Interviewer: The target is a DUF488 family protein from Cuniculiplasma.

Target sequence: MIILKRVYDLEDGDIGTRILVERLWPRGMKKDSLKLFWWAKDIAPSTELRKWFNHEDQKYAEFRERYMEELRHNKDIQKLAEICNKGDVIFLYSASNEKHNSAVVLKEFIEKNSHNY

Starting minibinder sequence: MSYLDEFLAFVERLGLLAEFFRFLRERGVTREMLRILQDDENVQRIAREFFAQFQRRHGGRHRDAVDRFFARMEYRRRHR

The two are predicted to dock like this:
């Protein structure tokens, strides 16, 4: 199961393998406070795509399609899928929009393609 | 020899394998997951977090050996 959680809402009792799916470290978080298994910055949207999106919600539909295309060619996506098959995983993200962010797109991608990985 | 293999061998020489696998269990990480993801940057981060926690709990035990391990691994990474 893939659980989405904002880094600022994370609690010590939250169960699951913690994977940060952001390219930049979350502002205000100490490096060891998240108890991450993986800082998957190379899976996060490219710097160009992130800057183009710039949290502009009206761009989300195009952002989603472009990010899914990046994921299709990502060298680490197979490893992420394999890890997600081993147990419950928490995708950590920093964005305030809980419905329209890169972690939502990543979860959709993995779940849609889980039978292929 | 991978960073992960070097790190595990070092932990074993210190007699701390059980402590390290407990550290992983506390984070919901299995040995299989660790083998799937052996990226040096990620393994180094995990290794540093483990020893920081261990030394906090055990008064800085093994500090010199740990410092030498990380210095050696950093040198190797820069000169590959």
């Amino acid at each position: 199961m893939i659980i989405l959680k904002r880094v600022y809402d994370l609690e010590d009792g939250d169960i699951g393998t913690r994977i940060l799916v952001e390219r930049l470290w979350p502002r205000g978080m100490k490096k060891d406070s998240l108890k991450l298994f993986w800082w998957a910055k190379d899976i996060a949207p490219s710097t160009e795509l992130r800057k183009w999106f710039n949290h502009e919600d009206q761009k989300y539909a195009e952002f989603r399609e472009r990010y899914m295309e990046e994921l299709r060619h990502n060298k680490d996506i197979q490893k992420l899928a394999e890890i997600c098959n081993k147990g419950d995983v928490i995708f950590l993200y920093s964005a305030s929009n809980e419905k329209h962010n890169s972690a939502v797109v990543l979860k959709e991608f993995i779940e849609k393609n889980s039978h292929n990985y | 020899m991978s960073y992960l293999d070097e790190f595990l061998a070092f932990v074993e020489r210190l007699g701390l394998l059980a402590e390290f696998f407990r550290f992983l269990r506390e984070r919901g990480v299995t040995r299989e997951m660790l083998r799937i993801l052996q990226d040096d940057e990620n393994v180094q981060r995990i290794a540093r977090e483990f020893f920081a926690q261990f030394q906090r709990r055990h008064g800085g035990r093994h500090r010199d050996a740990v410092d030498r391990f990380f210095a050696r691994m950093e040198y190797r990474r820069r000169h590959r």

All structures and binding outcomes here are computed predictions, with no experiments behind them.

Might the binder's p.Arg27Lys variant be expected to bind the target more poorly?

Designer: Yes, poorer binding is expected. In the binder's second helix, Arg27 rests against target Lys35 despite their shared positive charge. The shorter lysine only grazes the target's Gly16, Thr17 and Lys35. Binder Glu41 also loses its salt bridge to target Lys41, and binder Asn42 comes away from target Trp38, so the cost may be spread across the interface. The starting design remains the current lead.

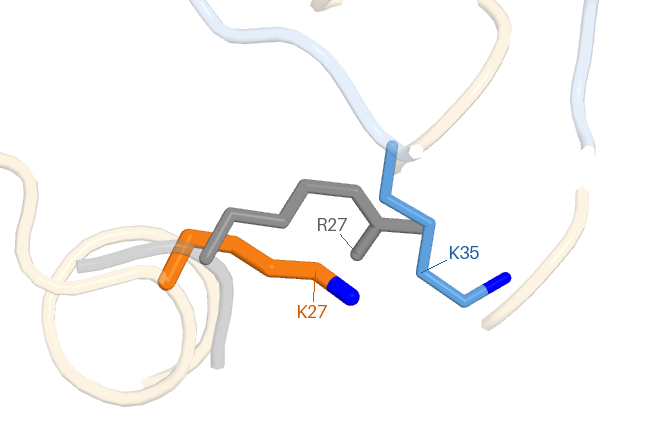
The p.Arg27Lys change beside target Lys35, with the old side chain in gray, the new one in orange and the target in blue. In every panel, a dashed line is a polar contact in that particular model; the text goes by what most predictions agree on, which may be fewer bonds.

Interviewer: In your opinion, does p.Ile36Tyr push affinity up or down?

Designer: Down, by prediction. Ile36, in the binder's third helix, nestles among target Lys79, Glu82, Ile83 and Lys86. Tyrosine keeps those neighbours, reaches target Phe37 and adds a backbone hydrogen bond to Lys79. But binder Glu32 loses its salt bridge to target Lys86, and binder Met33 parts from target Ile83 and Lys86. The larger ring seems to gain contacts at its neighbours' expense.

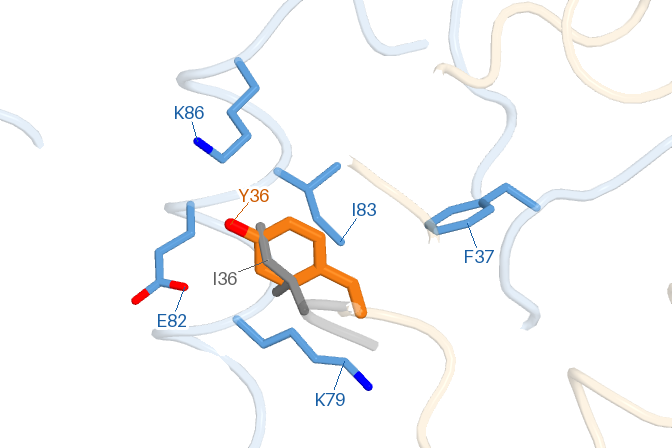
The p.Ile36Tyr change among target Phe37, Lys79, Glu82, Ile83 and Lys86.

Interviewer: Does p.Ile36Arg hurt binding?

Designer: Yes, it hurts predicted binding badly. The variant has no reliable placement on the target, so I cannot describe its contacts. Plausibly, a positive charge near target Lys79 and Lys86 is a poor substitute for a compact hydrophobic group against Ile83. The binder keeps Ile36.

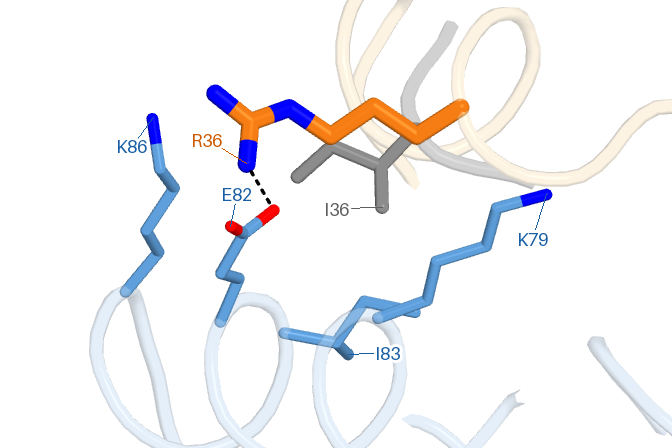
The p.Ile36Arg change with target Lys79, Glu82, Ile83 and Lys86.

Interviewer: Would p.Arg27Trp be a step backward?

Designer: No, the prediction is more like standing still. Tryptophan preserves arginine's contact with target Lys35, removes the like-charge pairing and also touches target Leu36. Given the lysine result, reaching far enough to lie against Lys35 may matter more than charge. With no clear gain, Arg27 stays.

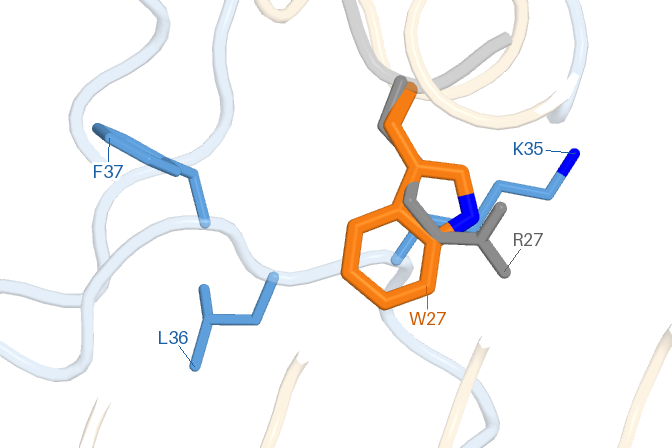
The p.Arg27Trp change near target Lys35, Leu36 and Phe37.

Interviewer: Does p.Glu49Trp improve binding, or is it a liability?

Designer: It's a predicted liability. Glu49, in the binder's fourth helix, lies against target Asp32, whereas tryptophan leans on target Lys35. Binder Arg27 loses its own contact with that lysine, and the salt bridge from binder Glu41 to target Lys41 disappears. The bulky ring may be displacing a useful neighbour.

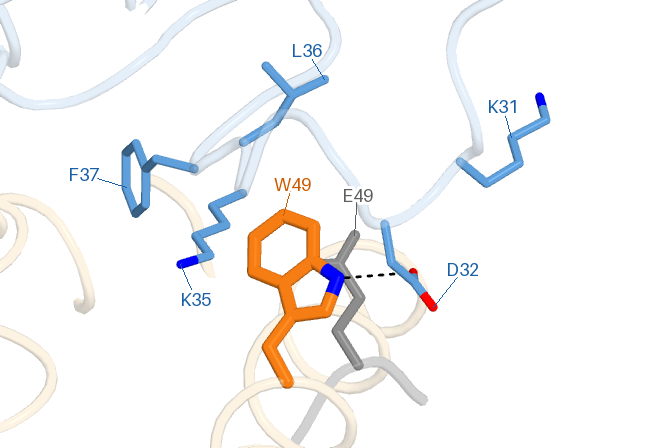
The p.Glu49Trp change with target Lys31, Asp32, Lys35, Leu36 and Phe37.

Interviewer: Would p.Ile46Ser leave the design binding any differently from the current lead?

Designer: No, essentially no differently in the model. Ile46, also in the fourth helix, touches target Phe37, while serine only brushes target Leu36. Binder Asn42 shifts its hydrogen bond from the backbone of target Phe37 to that of Trp39. The isoleucine contact looks dispensable, though the change is not adopted.

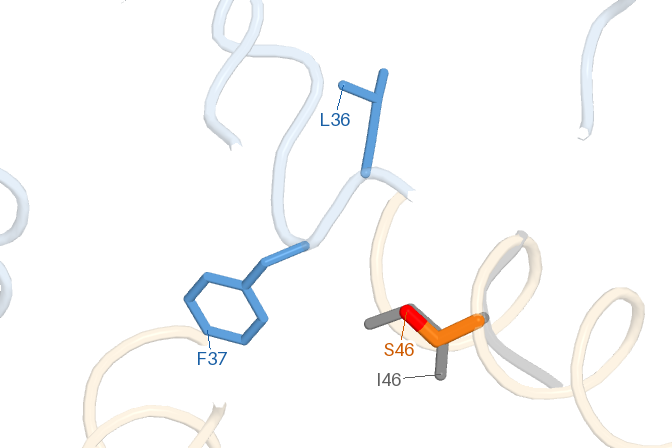
The p.Ile46Ser change beside target Leu36 and Phe37.

Interviewer: Might p.Leu37Val be expected to weaken binding?

Designer: No, it is predicted to bind far better, and this design becomes the current lead. Binder Leu37 sits in the loop after the third helix, against target Phe37 and Trp38. Valine keeps both and adds target Ile83, although binder Met33 loses touch with target Thr17. My inference is that the shorter side chain, branched close to the backbone, seats more snugly in this hydrophobic patch.

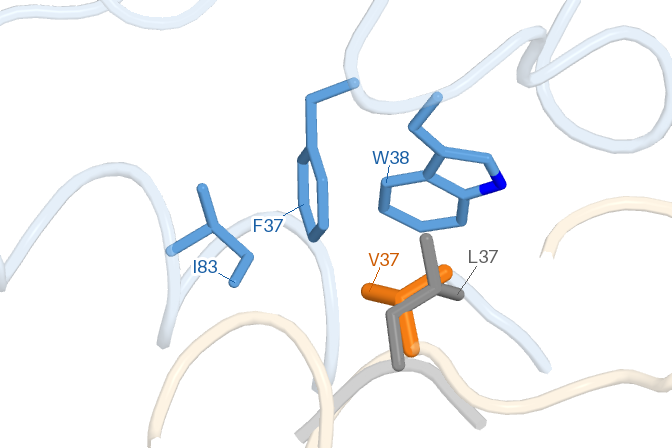
The p.Leu37Val change with target Phe37, Trp38 and Ile83.

Interviewer: Which way do you think p.Arg45Ser pushes affinity?

Designer: Neither direction, the prediction suggests. Arg45, in the binder's fourth helix, hydrogen-bonds to the backbone of target Leu36 and Phe37 and lies along Leu36. Serine makes no lasting contact with the target. The contacts don't explain why that loss costs so little. The current lead retains Arg45.

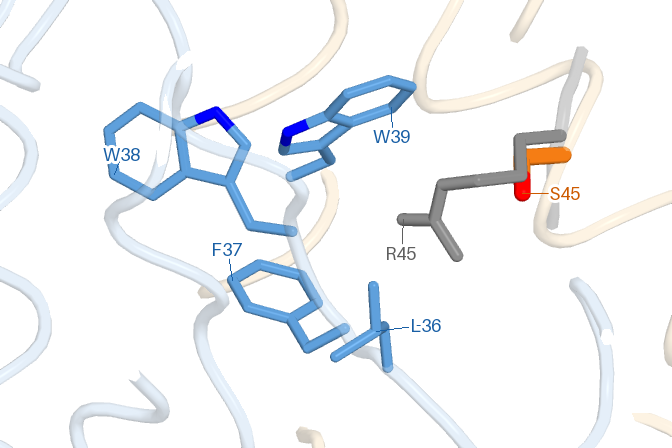
The p.Arg45Ser change alongside target Leu36, Phe37, Trp38 and Trp39.

Interviewer: Does p.Arg56Gln hurt binding?

Designer: No, modelled binding is essentially unchanged. Farther along the fourth helix, Arg56 only skims target Asp32 in the current lead, and glutamine has no consistent partner. There is apparently little to lose at this edge, and the arginine stays.

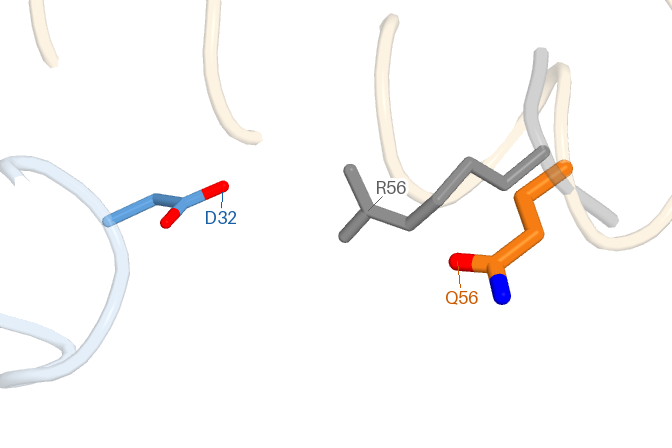
The p.Arg56Gln change near target Asp32.

Interviewer: Would p.Gly28Gln be a step backward?

Designer: No, a predicted step forward. Gly28, in the loop after the binder's second helix, makes a backbone hydrogen bond to target Thr17. Glutamine preserves it, adds hydrogen bonds to the backbone of target Asp14 and Gly16, and settles against Ile15 and Gly16. The charges of binder Arg27 and target Lys35 also move apart. An amide can both donate and accept hydrogen bonds, which probably suits this target loop. Gln28 joins Val37 in the current lead.

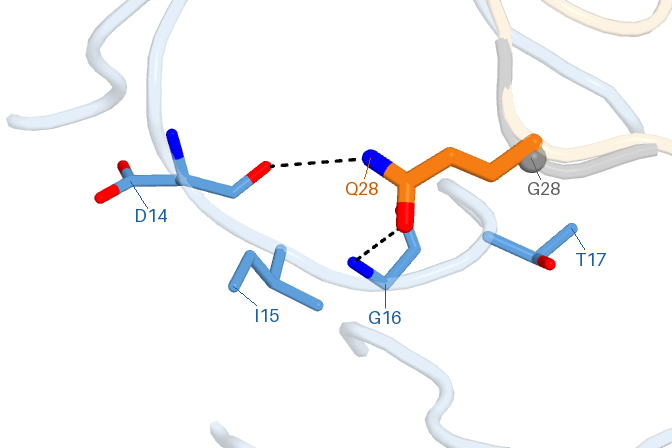
The p.Gly28Gln change with target Asp14, Ile15, Gly16 and Thr17.

Interviewer: Is p.Gln55Arg an improvement or a liability?

Designer: Neither; it's computed to be neutral. At this position in the fourth helix, neither glutamine nor arginine engages the target steadily, so the added charge presumably has little to act on. It is not carried forward.

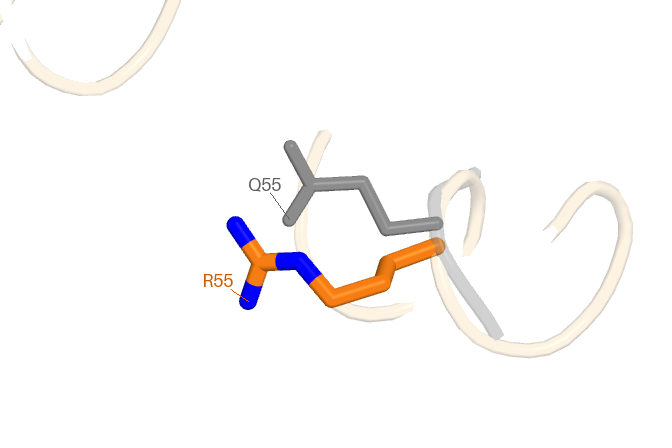
The p.Gln55Arg change, with no target residue near enough to draw.

Interviewer: Would a design with p.Ile46Tyr bind any differently from the current lead?

Designer: Yes, more weakly, according to the prediction. Isoleucine rests on target Phe37, but tyrosine hardly meets it. Since serine is tolerated here in the starting design, losing that contact is unlikely to be the whole reason. The large ring may simply be hard to accommodate.

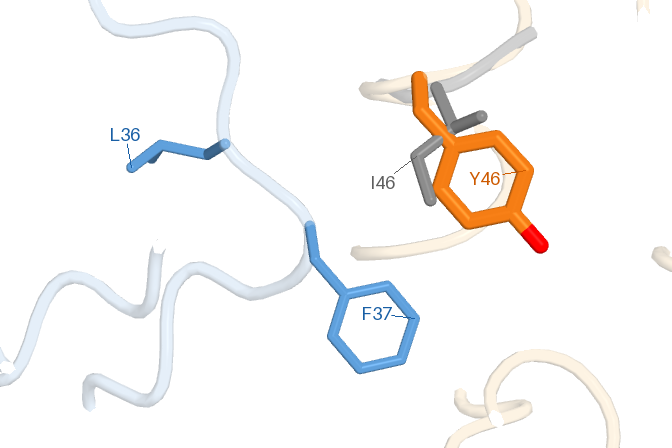
The p.Ile46Tyr change next to target Leu36 and Phe37.

Interviewer: Might the p.Val37Leu variant bind more poorly?

Designer: Yes, far poorer binding is expected. Restoring leucine keeps the contacts with target Phe37 and Trp38 but gives up Ile83, while binder Met33 returns to target Thr17. This mirrors the earlier change and indicates that valine's advantage holds with Gln28 present. The binder keeps Val37.

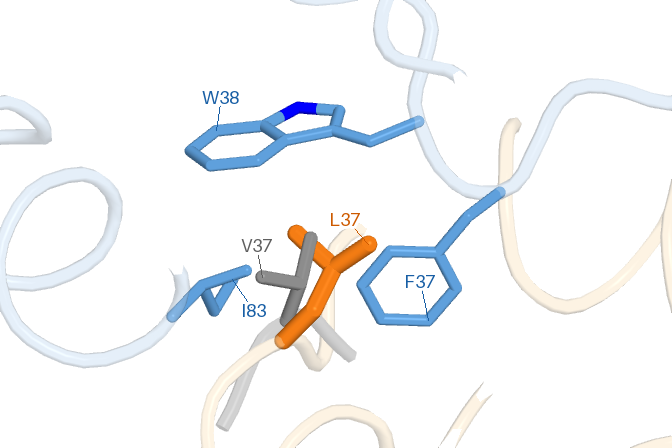
The p.Val37Leu change among target Phe37, Trp38 and Ile83.

Interviewer: As you see it, does p.Val29Arg move affinity up or down?

Designer: Sharply down, in the prediction. Val29 follows Gln28 in the binder's loop and sits against target Phe37. With arginine, no trustworthy bound arrangement emerges. A likely reason is that a long, charged side chain fits poorly into the hydrophobic cluster around that ring.

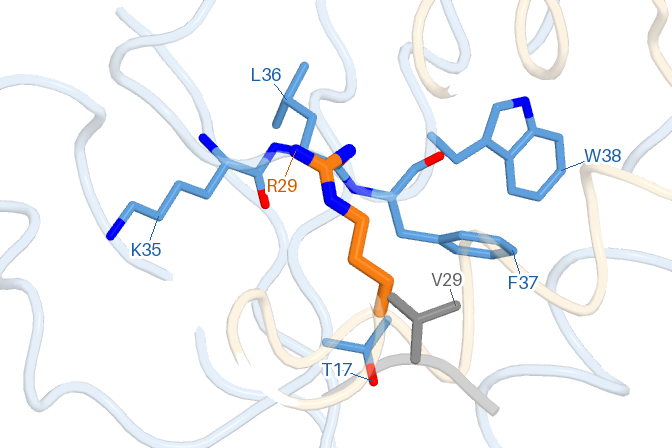
The p.Val29Arg variant laid onto the earlier design's pose, with target Thr17, Lys35, Leu36, Phe37 and Trp38.

Interviewer: Does p.Gln38Asp harm binding?

Designer: No, predicted binding is about the same. Neither residue holds on to the target from this loop position. Nearby, binder Leu34 gains contact with target Phe37 while binder Met33 loses target Lys86, shifts that may offset each other. Gln38 remains.

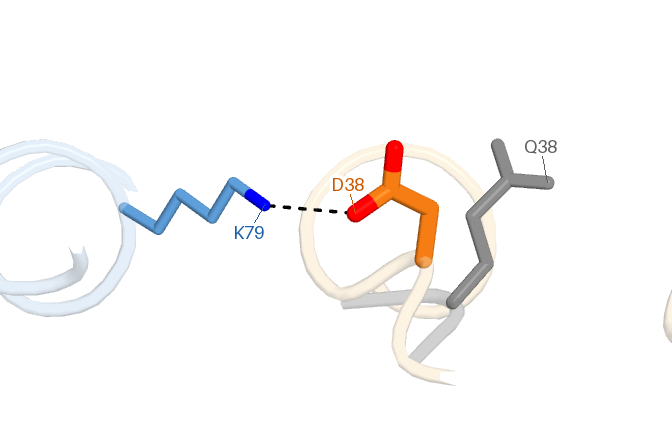
The p.Gln38Asp change near target Lys79.

Interviewer: Would p.Arg45Lys set the binder back?

Designer: Yes, modelled binding worsens. Lysine keeps arginine's hydrogen bond to the backbone of target Leu36, but neither the bond to Phe37 nor the packing along Leu36. Other contacts of the current lead go too: binder Asn42 loses its hydrogen bond to the backbone of target Trp39, and binder Glu49 and Arg56 let go of target Asp32. Because serine is tolerated at position 45 in an earlier design, this wider disturbance along the helix seems the better explanation.

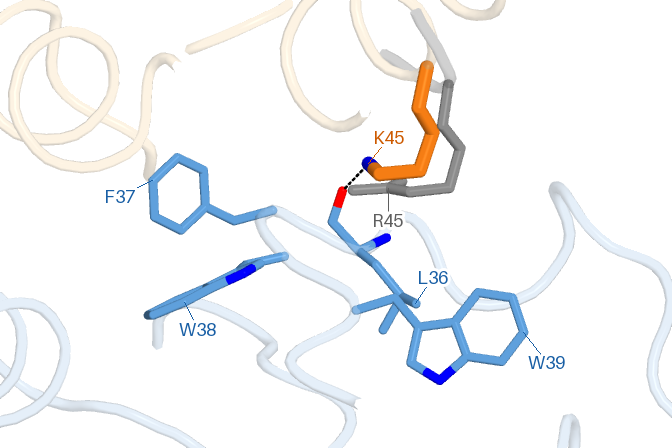
The p.Arg45Lys change beside target Leu36, Phe37, Trp38 and Trp39.

Interviewer: Does p.Asp39Glu improve binding, or is it a liability?

Designer: Neither; the prediction is neutral. Binder Asp39, in the loop before the fourth helix, forms a salt bridge with target Lys79 but sits near the negative target Asp76. Glutamate leaves both and approaches another like charge, target Asp42. The contacts don't show why losing the bridge goes unpenalized. Asp39 stays.

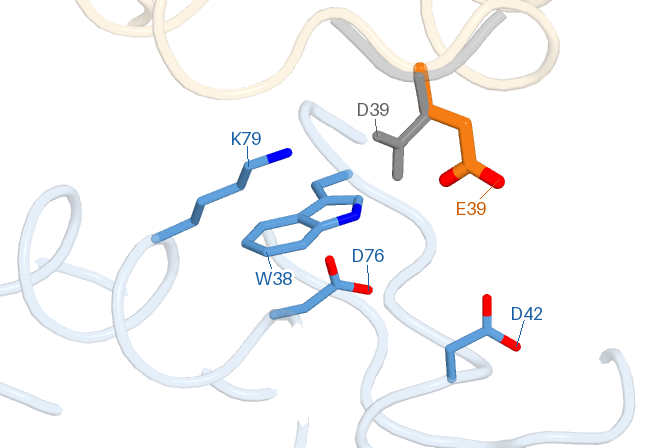
The p.Asp39Glu change with target Trp38, Asp42, Asp76 and Lys79.

Interviewer: Which design is best overall?

Designer: The one combining p.Leu37Val and p.Gly28Gln. It is predicted to bind far better than the start, and its interface is modelled with confidence.

Final sequence: MSYLDEFLAFVERLGLLAEFFRFLRERQVTREMLRIVQDDENVQRIAREFFAQFQRRHGGRHRDAVDRFFARMEYRRRHR

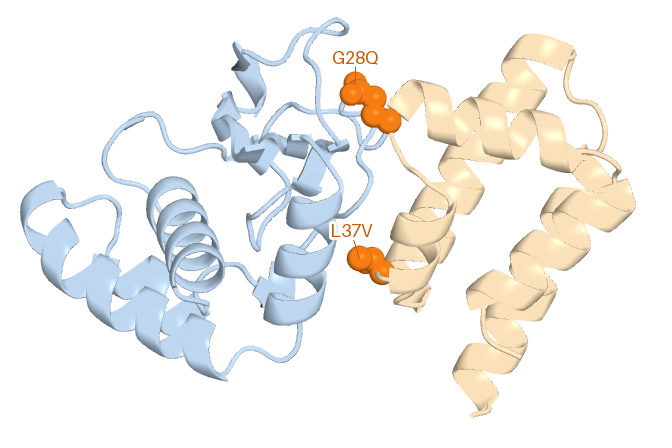
The final complex, with the target in pale blue, the binder in pale orange and the side chains changed by p.Gly28Gln and p.Leu37Val as orange spheres.

Interviewer: What does this target want from a binder?

Designer: The predictions favor a closely fitted hydrophobic core over target Phe37, Trp38 and Ile83, supplied by binder Val29, Met33, Ile36 and Val37. Shape appears to count for more than size: valine is strongly preferred to leucine at binder position 37, and isoleucine to tyrosine at 36. Beside that core, they favor glutamine at binder position 28, bonding to the backbone of the target loop from Asp14 to Gly16.

Polar contacts surround the core. Binder Glu32 and Glu41 pair with target Lys86 and Lys41, and binder Asn42 bonds to the backbone of target Phe37 and Trp39, though no design tests these residues individually. Binder positions 38, 39, 55 and 56 are indifferent to the changes tried, and 45 and 46 each tolerate serine, so a visible contact is not always a necessary one.

On the binder, the predictions argue most strongly against arginine at 29 or 36. They also disfavor tyrosine at 36 or 46, tryptophan at 49, and lysine in place of arginine at 27 or 45, where keeping the charge is not enough to keep the neighbouring contacts.